# Nanobody edits against a peptidyl-prolyl cis-trans isomerase

The target was a peptidyl-prolyl cis-trans isomerase from a Gammaproteobacteria bacterium.

Target sequence: MECSVKIKKDCIVAIHFTLSNTDGEKLDTTEGGEASNYMHGVGNLLPVVESALEGKQAGDKVQITVQPEDGFGETKPELTRMIPPSTFEGVRNLQPGMRLDAKDPDGHVQPIIIEAITKDGIIINGNHPLAGQVLKFDISVESVREATEEEIAHGHIH

Starting nanobody, numbered sequentially along the chain: DVQLVESGGGLVQAGGSLRLSCAASGFPIFMVDMYWGRQAPGKGREWVSGIWATSRYIAYASSVKGRFTISRDNAKNTLYLQMNNLKPEDTALYYCVKGPLGAKYRGGFDDPDLYWGQGTQVTVSS

In silico complex, binder last:
């Protein structure tokens, strides 16, 4: 039976997707598994992705390129810092790409990634891993239904 | 609306294991960063582990690294924390935490836009 419900606010939408960067690296996918469900129009997807799905129906396919400003933001240069090599003296085989925790200047423990190890210090990066990336979404709409009154009232899928 | 429902806490002897679950609804968990936080009696909230959007990036607080494993099941929209070799100092209320969507990321566990669940109690006896 073909579904004729078009995606609008308070629809329950099942999607298959593949997320990649501009280098073609797959970052996530639903292939080989079940579709992901969400409630439309309540602000729980990136706004540009939600807009691209508005008015679509089961069987539709959407391709969208998401710029950093609509995705996870631009890289913030102040979150990349050089710190003394002694900060990680106890870490064996310190290498770029390691994910560690470090205190910021305010004393808060933050996750960071080792960006580079240089003769002058260690470059750490506190940016979101997807900051500065252009993202490509390939989305197939598997099903659309209107949410029940209970789902709308509770804001979750049953 | 966003809802986070933690479960799987309880009383366990030191050296034991627990698996926490967080059922998320109202958003697909792959779209955001997800964290586990905890609050021990008389202490502030503490970051335990994080899994960034796309699940490719995972990190742990040094106090739990090697003992705890964060994971998520995007199809079930559920976040997990496997806790092994539990110690009395792991006693705390454990929270599932949703990060902000997209470009609002501020890079920290002190972000005022984090959404915290109700928590599930873990008590580790000696």
């Amino acid at each position: 039976m073909e579904c004729s419900v078009k995606i609008k606010k308070d629809c329950i939408v099942a999607i298959h997707f593949t997320l990649s960067n501009t280098d073609g690296e797959k970052l996530d996918t639903t292939e080989g598994g079940e579709a992901s469900n969400y409630m439309h129009g309540v602000g729980n997807l990136l706004p540009v992705v939600e807009s691209a799905l508005e008015g679509k129906q089961a069987g539709d396919k959407v391709q969208i390129t998401v710029q950093p400003e609509d995705g996870f933001g631009e890289t913030k240069p102040e979150l990349t810092r050089m710190i003394p090599p002694s900060t990680f003296e106890g870490v064996r085989n310190l290498q770029p790409g390691m994910r560690l925790d470090a205190k910021d200047p305010d004393g808060h423990v933050q996750p960071i990634i080792i960006e580079a190890i240089t003769k002058d210090g260690i470059i750490i990066n506190g940016n979101h891993p997807l900051a500065g990336q252009v993202l490509k979404f390939d989305i197939s709409v598997e099903s659309v239904r209107e949410a029940t009154e209970e789902e709308i009232a509770h804001g979750h899928i049953h | 609306d966003v809802q986070l429902v933690e479960s799987g806490g309880g009383l366990v002897q030191a050296g034991g294991s627990l698996r926490l679950s967080c059922a998320a609804s109202g958003f697909p968990i792959f779209m955001v960063d997800m964290y586990w936080g905890r609050q021990a009696p008389g202490k502030g909230r503490e970051w335990v582990s994080g899994i960034w959007a796309t699940s490719r990036y995972i990190a742990y607080a040094s106090s739990v690294k090697g003992r705890f494993t964060i994971s998520r099941d995007n199809a079930k929209n559920t976040l997990y924390l496997q806790m092994n070799n539990l110690k009395p100092e792991d006693t705390a209320l454990y929270y599932c935490v949703k990060g902000p969507l997209g470009a609002k990321y501020r890079g920290g566990f002190d972000d005022p836009d984090l959404y915290w669940g109700q928590g599930t109690q873990v008590t580790v006896s000696s």

All structures and binding effects described here were computed rather than measured.

## CDR2 and the surface around target Leu27

The first mutant, Ala53Leu+Arg56Leu, scored above the starting design and became the incumbent, the design on which further edits were made. In CDR2, Leu53 kept alanine's contact with target Phe72 and also reached Leu130. Binder Leu56 gave up arginine's salt bridge to target Glu25 and hydrogen bond to the Lys26 backbone, resting against Leu27 instead. This surface appeared to favor nonpolar packing, although the pair alone could not show which edit mattered.

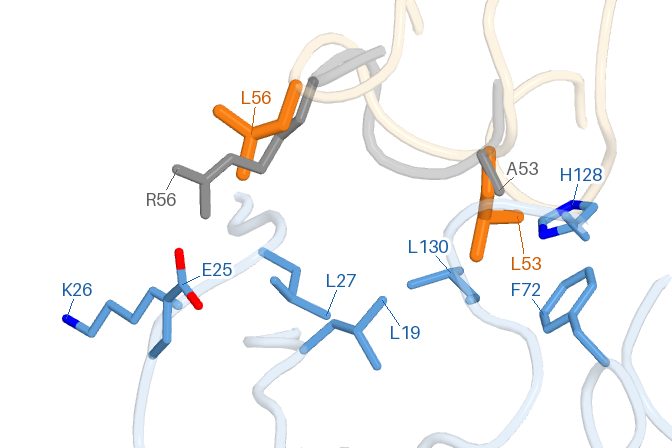
Ala53Leu+Arg56Leu near target Glu25, Leu27, Phe72 and Leu130, with old side chains gray, new ones orange and target residues blue. Each close-up shows one of several predicted models, with close polar atoms joined by dashes; the text goes by what most predictions agree on, which may be fewer bonds.

Tyr57His+Phe109Met was predicted to diminish binding and was not kept. The smaller CDR2 histidine hydrogen-bonded to target Arg99 and still met Pro129, but lost tyrosine's contact with Leu130. In CDR3, Phe109 had only grazed target Val109 and Gln110, and methionine found no stable partner. Either loss of aromatic packing could have contributed.

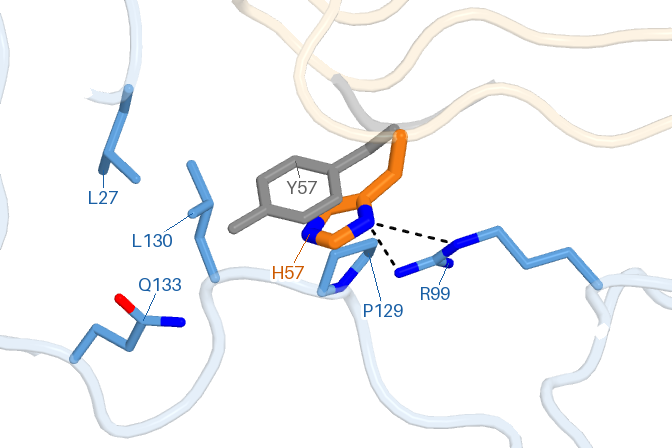
Tyr57His beside target Arg99, Pro129 and Leu130.

## CDR3 at target Leu45, Leu46 and Gly71

Ala59Ser+Leu101Phe scored below the incumbent. CDR2 position 59 lay against target Arg99 with either side chain, while CDR3 Phe101 added target Gly43 and Asn44 to leucine's contacts with Leu45 and Leu46. Nearby CDR1 gained contacts, but its Phe30 parted from target Leu45. The larger ring may have disturbed its neighbors, though the serine could also have been responsible.

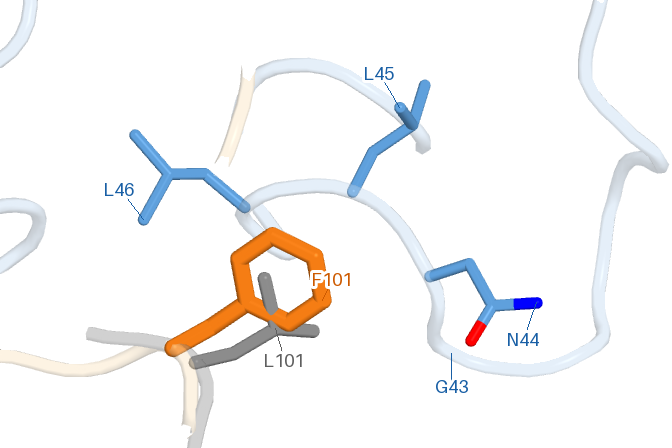
Leu101Phe beside target Gly43, Asn44, Leu45 and Leu46.

The single edit Gly102Asp was predicted to diminish binding. This CDR3 glycine had brushed target Leu46, Gly71 and Phe72, whereas aspartate made no lasting contact, and binder Ala103 lost its backbone hydrogen bond to target Gly71. The loop probably needed glycine's small size or flexibility, and a charge was a poor match for these nonpolar surroundings.

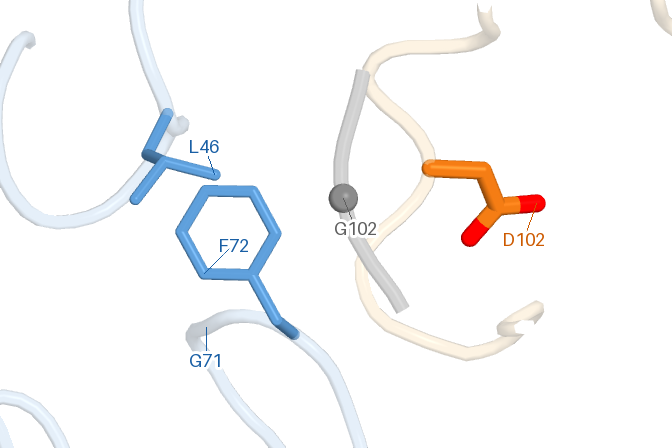
Gly102Asp near target Leu46, Gly71 and Phe72.

## Target His128, Leu27 and His108

Asp33Asn+Leu56Phe scored far below the incumbent. CDR1 Asn33 still hydrogen-bonded to target His128, and CDR2 Phe56 still lay against target Leu27, so the local contacts did not explain the drop. Removing aspartate's charge may have mattered, as may two losses elsewhere: binder Met31 left target Phe137, and framework Arg72 lost its salt bridge to target Asp28.

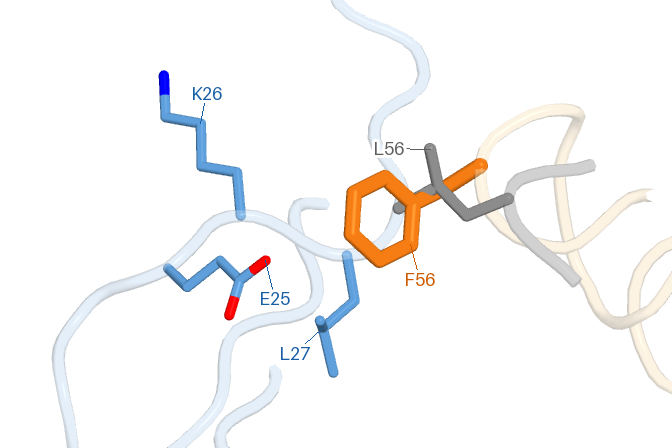
Leu56Phe beside target Glu25, Lys26 and Leu27.

Asp110Trp was predicted to boost binding and was carried forward. The CDR3 aspartate had engaged only target His108, through packing and a hydrogen bond. Tryptophan spanned target His108 and Gln110 and hydrogen-bonded to the Val109 backbone. Its indole offered both a broad face and a hydrogen-bond donor, which apparently outweighed lost packing against target Arg99 and Asp101 elsewhere.

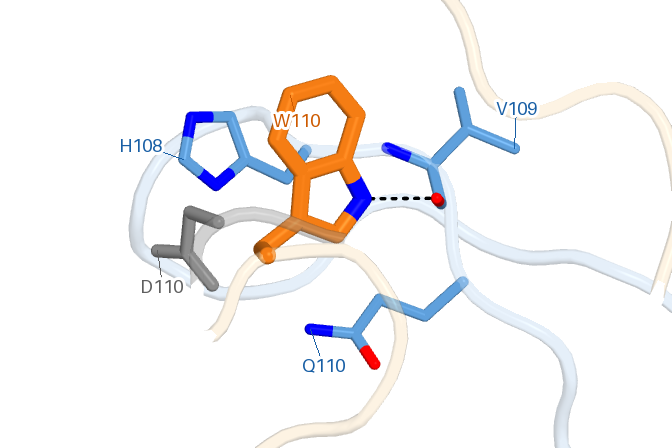
Asp110Trp alongside target His108, Val109 and Gln110.

## The nonpolar surface around target Phe17 and Leu45

With Phe30Arg, the nanobody scored below the new incumbent. The CDR1 phenylalanine had nestled among target Ile15, Phe17, Ser36 and Leu45. Arginine kept Phe17 but turned toward target Thr30, forming a salt bridge with Asp28 and a hydrogen bond to the Thr29 backbone. Binder Arg72 lost its own bridge to target Asp28, so the edit seemed to sacrifice hydrophobic packing merely to exchange one ion pair for another.

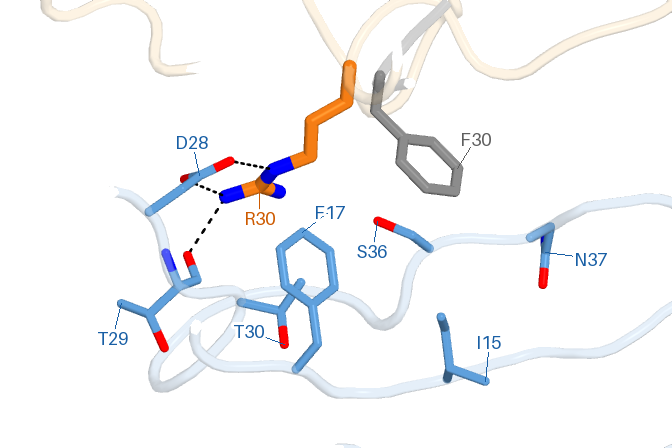
Phe30Arg among target Ile15, Phe17, Asp28 and Thr29.

Leu101Phe+Gly102Thr was predicted to diminish binding. In CDR3, Phe101 again stretched across target Gly43 to Leu46, and Thr102 pressed on target Phe72, which glycine had only skimmed. However, binder Met31 lost target Phe137, and binder Thr54 lost its packing with target Leu27. Extra bulk here may have compromised the fit of the other loops.

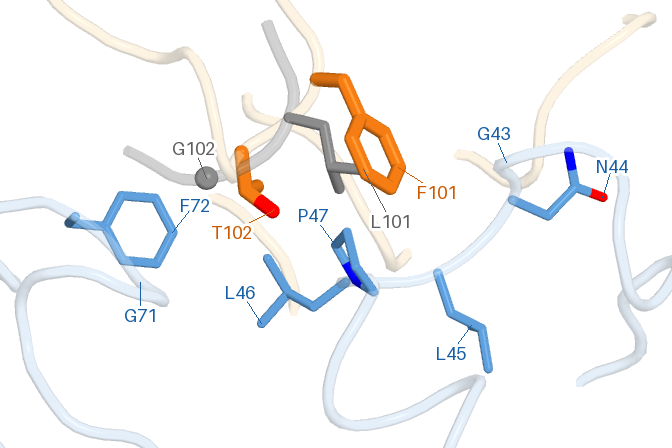
Leu101Phe+Gly102Thr near target Leu45, Leu46 and Phe72.

## Target Pro111, Lys76 and Phe72

The mutant Trp52Tyr+Arg106Gln scored above the incumbent and replaced it. CDR2 Tyr52 preserved tryptophan's contacts with target Pro111, His128 and Pro129, while binder Tyr57 gained target Leu27. In CDR3, Gln106 hydrogen-bonded to target Lys76, which arginine had scarcely reached. Relief of repulsion between positive charges and a better-fitting ring were both plausible causes, but neither edit was tested alone.

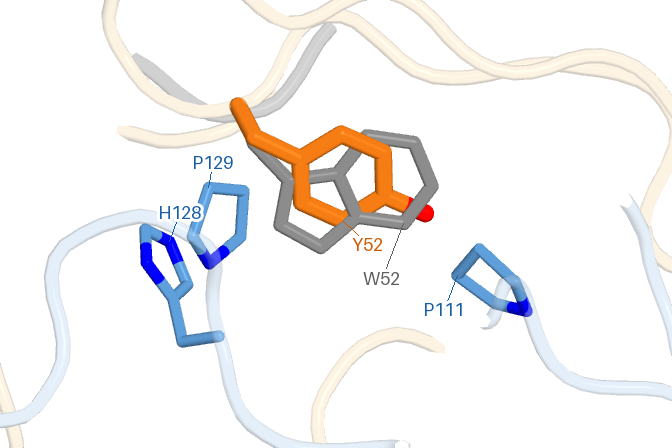
Trp52Tyr against target Pro111, His128 and Pro129.

Diminished binding was predicted for Phe27Trp+Ala103Leu. CDR1 Trp27 turned a glancing contact with target Asn44 into packing against Gly43 and Asn44. CDR3 Leu103 reached target Phe72 but lacked alanine's backbone hydrogen bond to Gly71. Binder Met31 also left target Leu45 and Leu46, suggesting that the larger residues displaced more useful interactions.

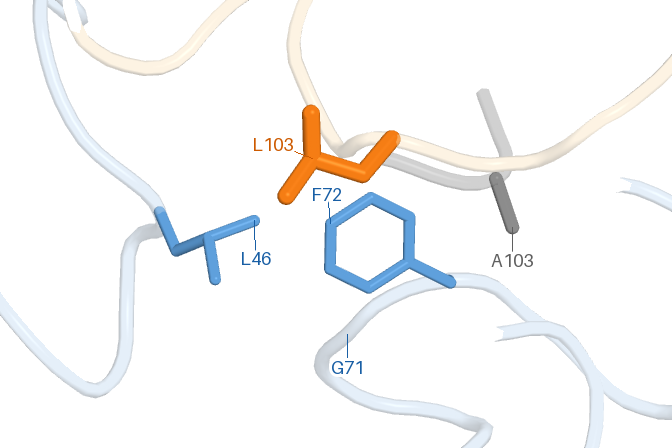
Ala103Leu near target Leu46, Gly71 and Phe72, with the old binder superimposed on the new pose.

## CDR1 and CDR2 across target Phe17, Leu27 and Pro129

Met31Trp+Tyr57Trp scored far below the incumbent. CDR1 Trp31 retained target Leu45 and Phe137 and exchanged Leu46 for Phe17 and Val49. CDR2 Trp57 retained target Pro129 and gained Pro111, but abandoned Leu27, Arg99 and Leu130. Binder residues 52 to 54 also shifted their contacts, as though the interface could not accommodate one or both indoles without rearranging.

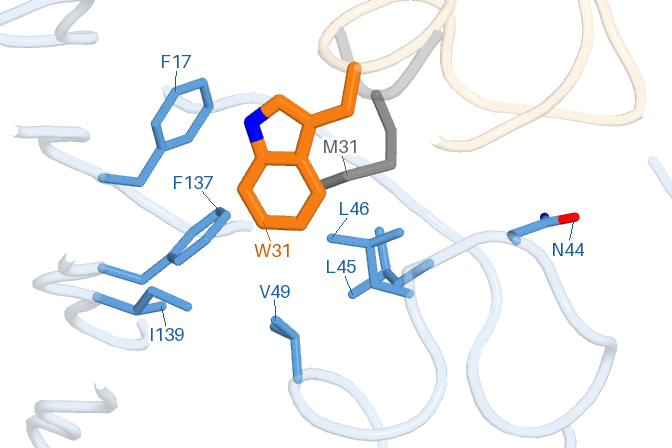
Met31Trp among target Phe17, Leu45, Val49 and Phe137.

The reversion Leu56Arg was predicted to diminish binding. Arginine recovered its salt bridge to target Glu25 and its bond to the Lys26 backbone while still touching Leu27. Yet binder Tyr52 lost target Pro111, and binder Tyr57 lost target Leu27. This single edit showed that leucine was preferable in this background, perhaps because it let the neighboring rings settle.

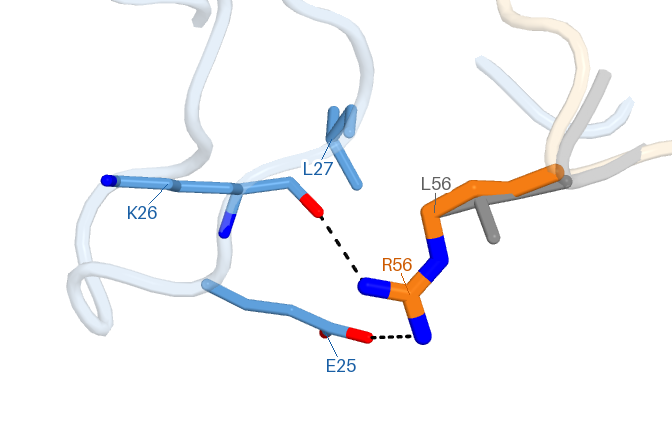
Leu56Arg beside target Glu25, Lys26 and Leu27.

Thr54Asn scored below the incumbent. Like threonine, this CDR2 asparagine bonded to the backbone of target Leu27 and packed against Leu27 and Asp28. The cost seemed indirect: binder Leu56 and Tyr57 both withdrew from target Leu27, and binder Tyr52 from target His128.

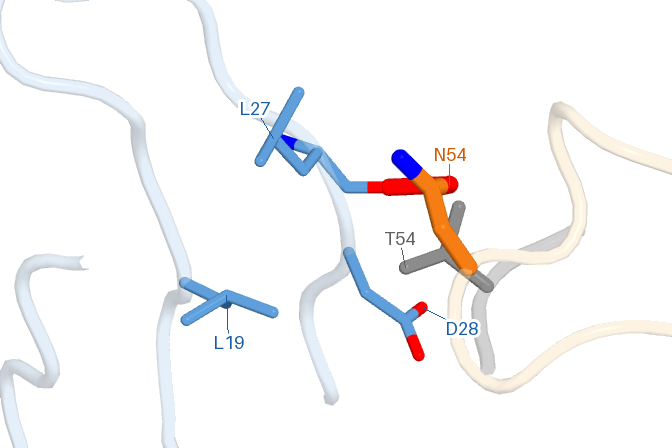
Thr54Asn near target Leu19, Leu27 and Asp28.

Phe30His was predicted to diminish binding sharply. Histidine stayed against target Phe17 and Ser36 and hydrogen-bonded to the latter, but no longer reached Ile15 or Leu45. As with arginine at this CDR1 position, a polar interaction apparently could not replace phenylalanine's hydrophobic packing.

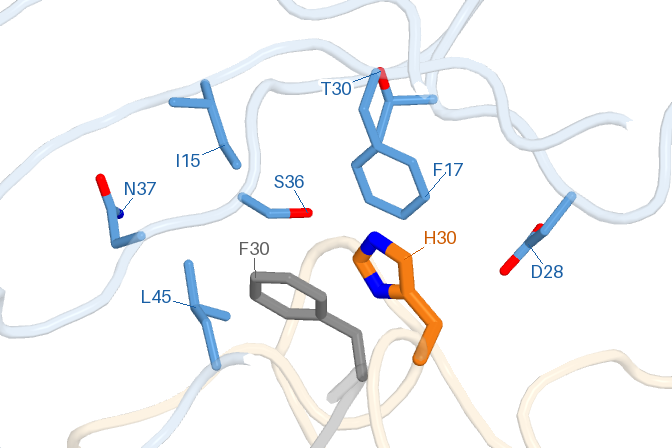
Phe30His among target Ile15, Phe17, Ser36 and Leu45.

The Tyr52Arg mutant scored far below the incumbent. Arginine held target His128 and Pro129 but lost Pro111, and framework Lys65 lost its bond to the target Arg99 backbone. Tryptophan and tyrosine had each reached both prolines, suggesting that this site favored an aromatic face over a flexible, charged chain.

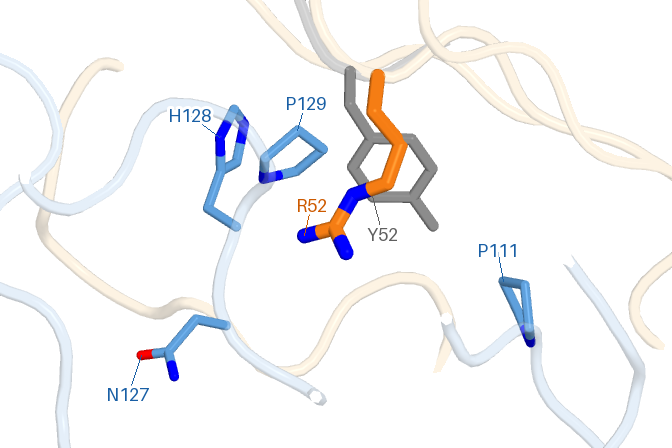
Tyr52Arg beside target Pro111, His128 and Pro129.

Phe30Asp+Thr54Val was predicted to diminish binding. CDR1 Asp30 replaced all of phenylalanine's packing with a hydrogen bond to target Ser36. CDR2 Val54 left target Leu27, packed against Phe17 and Asp28 to Thr30, and bonded to Asp28 through its own backbone. Loss of the phenyl ring was a likely cause, given the other edits at position 30, but valine's effect remained unresolved.

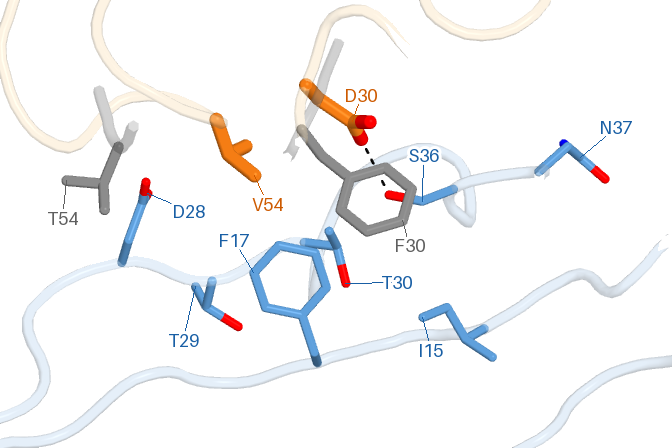
Phe30Asp+Thr54Val near target Phe17, Asp28, Thr30 and Ser36.

## The interface as a whole

The best design carried Trp52Tyr+Ala53Leu+Arg56Leu+Arg106Gln+Asp110Trp. It scored far above the starting nanobody, and its interface was predicted with confidence.

Final sequence: DVQLVESGGGLVQAGGSLRLSCAASGFPIFMVDMYWGRQAPGKGREWVSGIYLTSLYIAYASSVKGRFTISRDNAKNTLYLQMNNLKPEDTALYYCVKGPLGAKYQGGFWDPDLYWGQGTQVTVSS

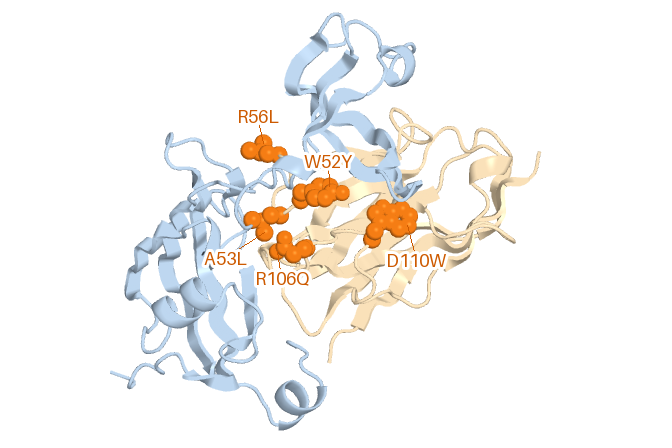
The final complex, with the target pale blue, the binder pale orange and side chains that differ from the start as orange spheres.

The predictions favored a largely hydrophobic interface supported by well-placed hydrogen bonds. In CDR1, this meant nonpolar Phe30 and flexible Met31 against the target surface formed by Phe17, Leu45 and Phe137, with binder Asp33 bonded to target His128. In CDR2, it meant tyrosines at 52 and 57 around target Pro129, leucines at 53 and 56 against target Phe72 and Leu27 respectively, and a compact threonine at 54. In CDR3, it meant Leu101 followed by small residues at 102 and 103, neutral Gln106 facing target Lys76, and a broad Trp110 along target His108 to Gln110.

The predictions disfavored polar or charged residues at binder position 30, arginine at 52 or 56, asparagine at 54 and aspartate at 102. Extra bulk at 27, 31, 57 or 101 to 103 also fared poorly, though only paired edits tested it. New contacts were often not enough when established ones were lost elsewhere.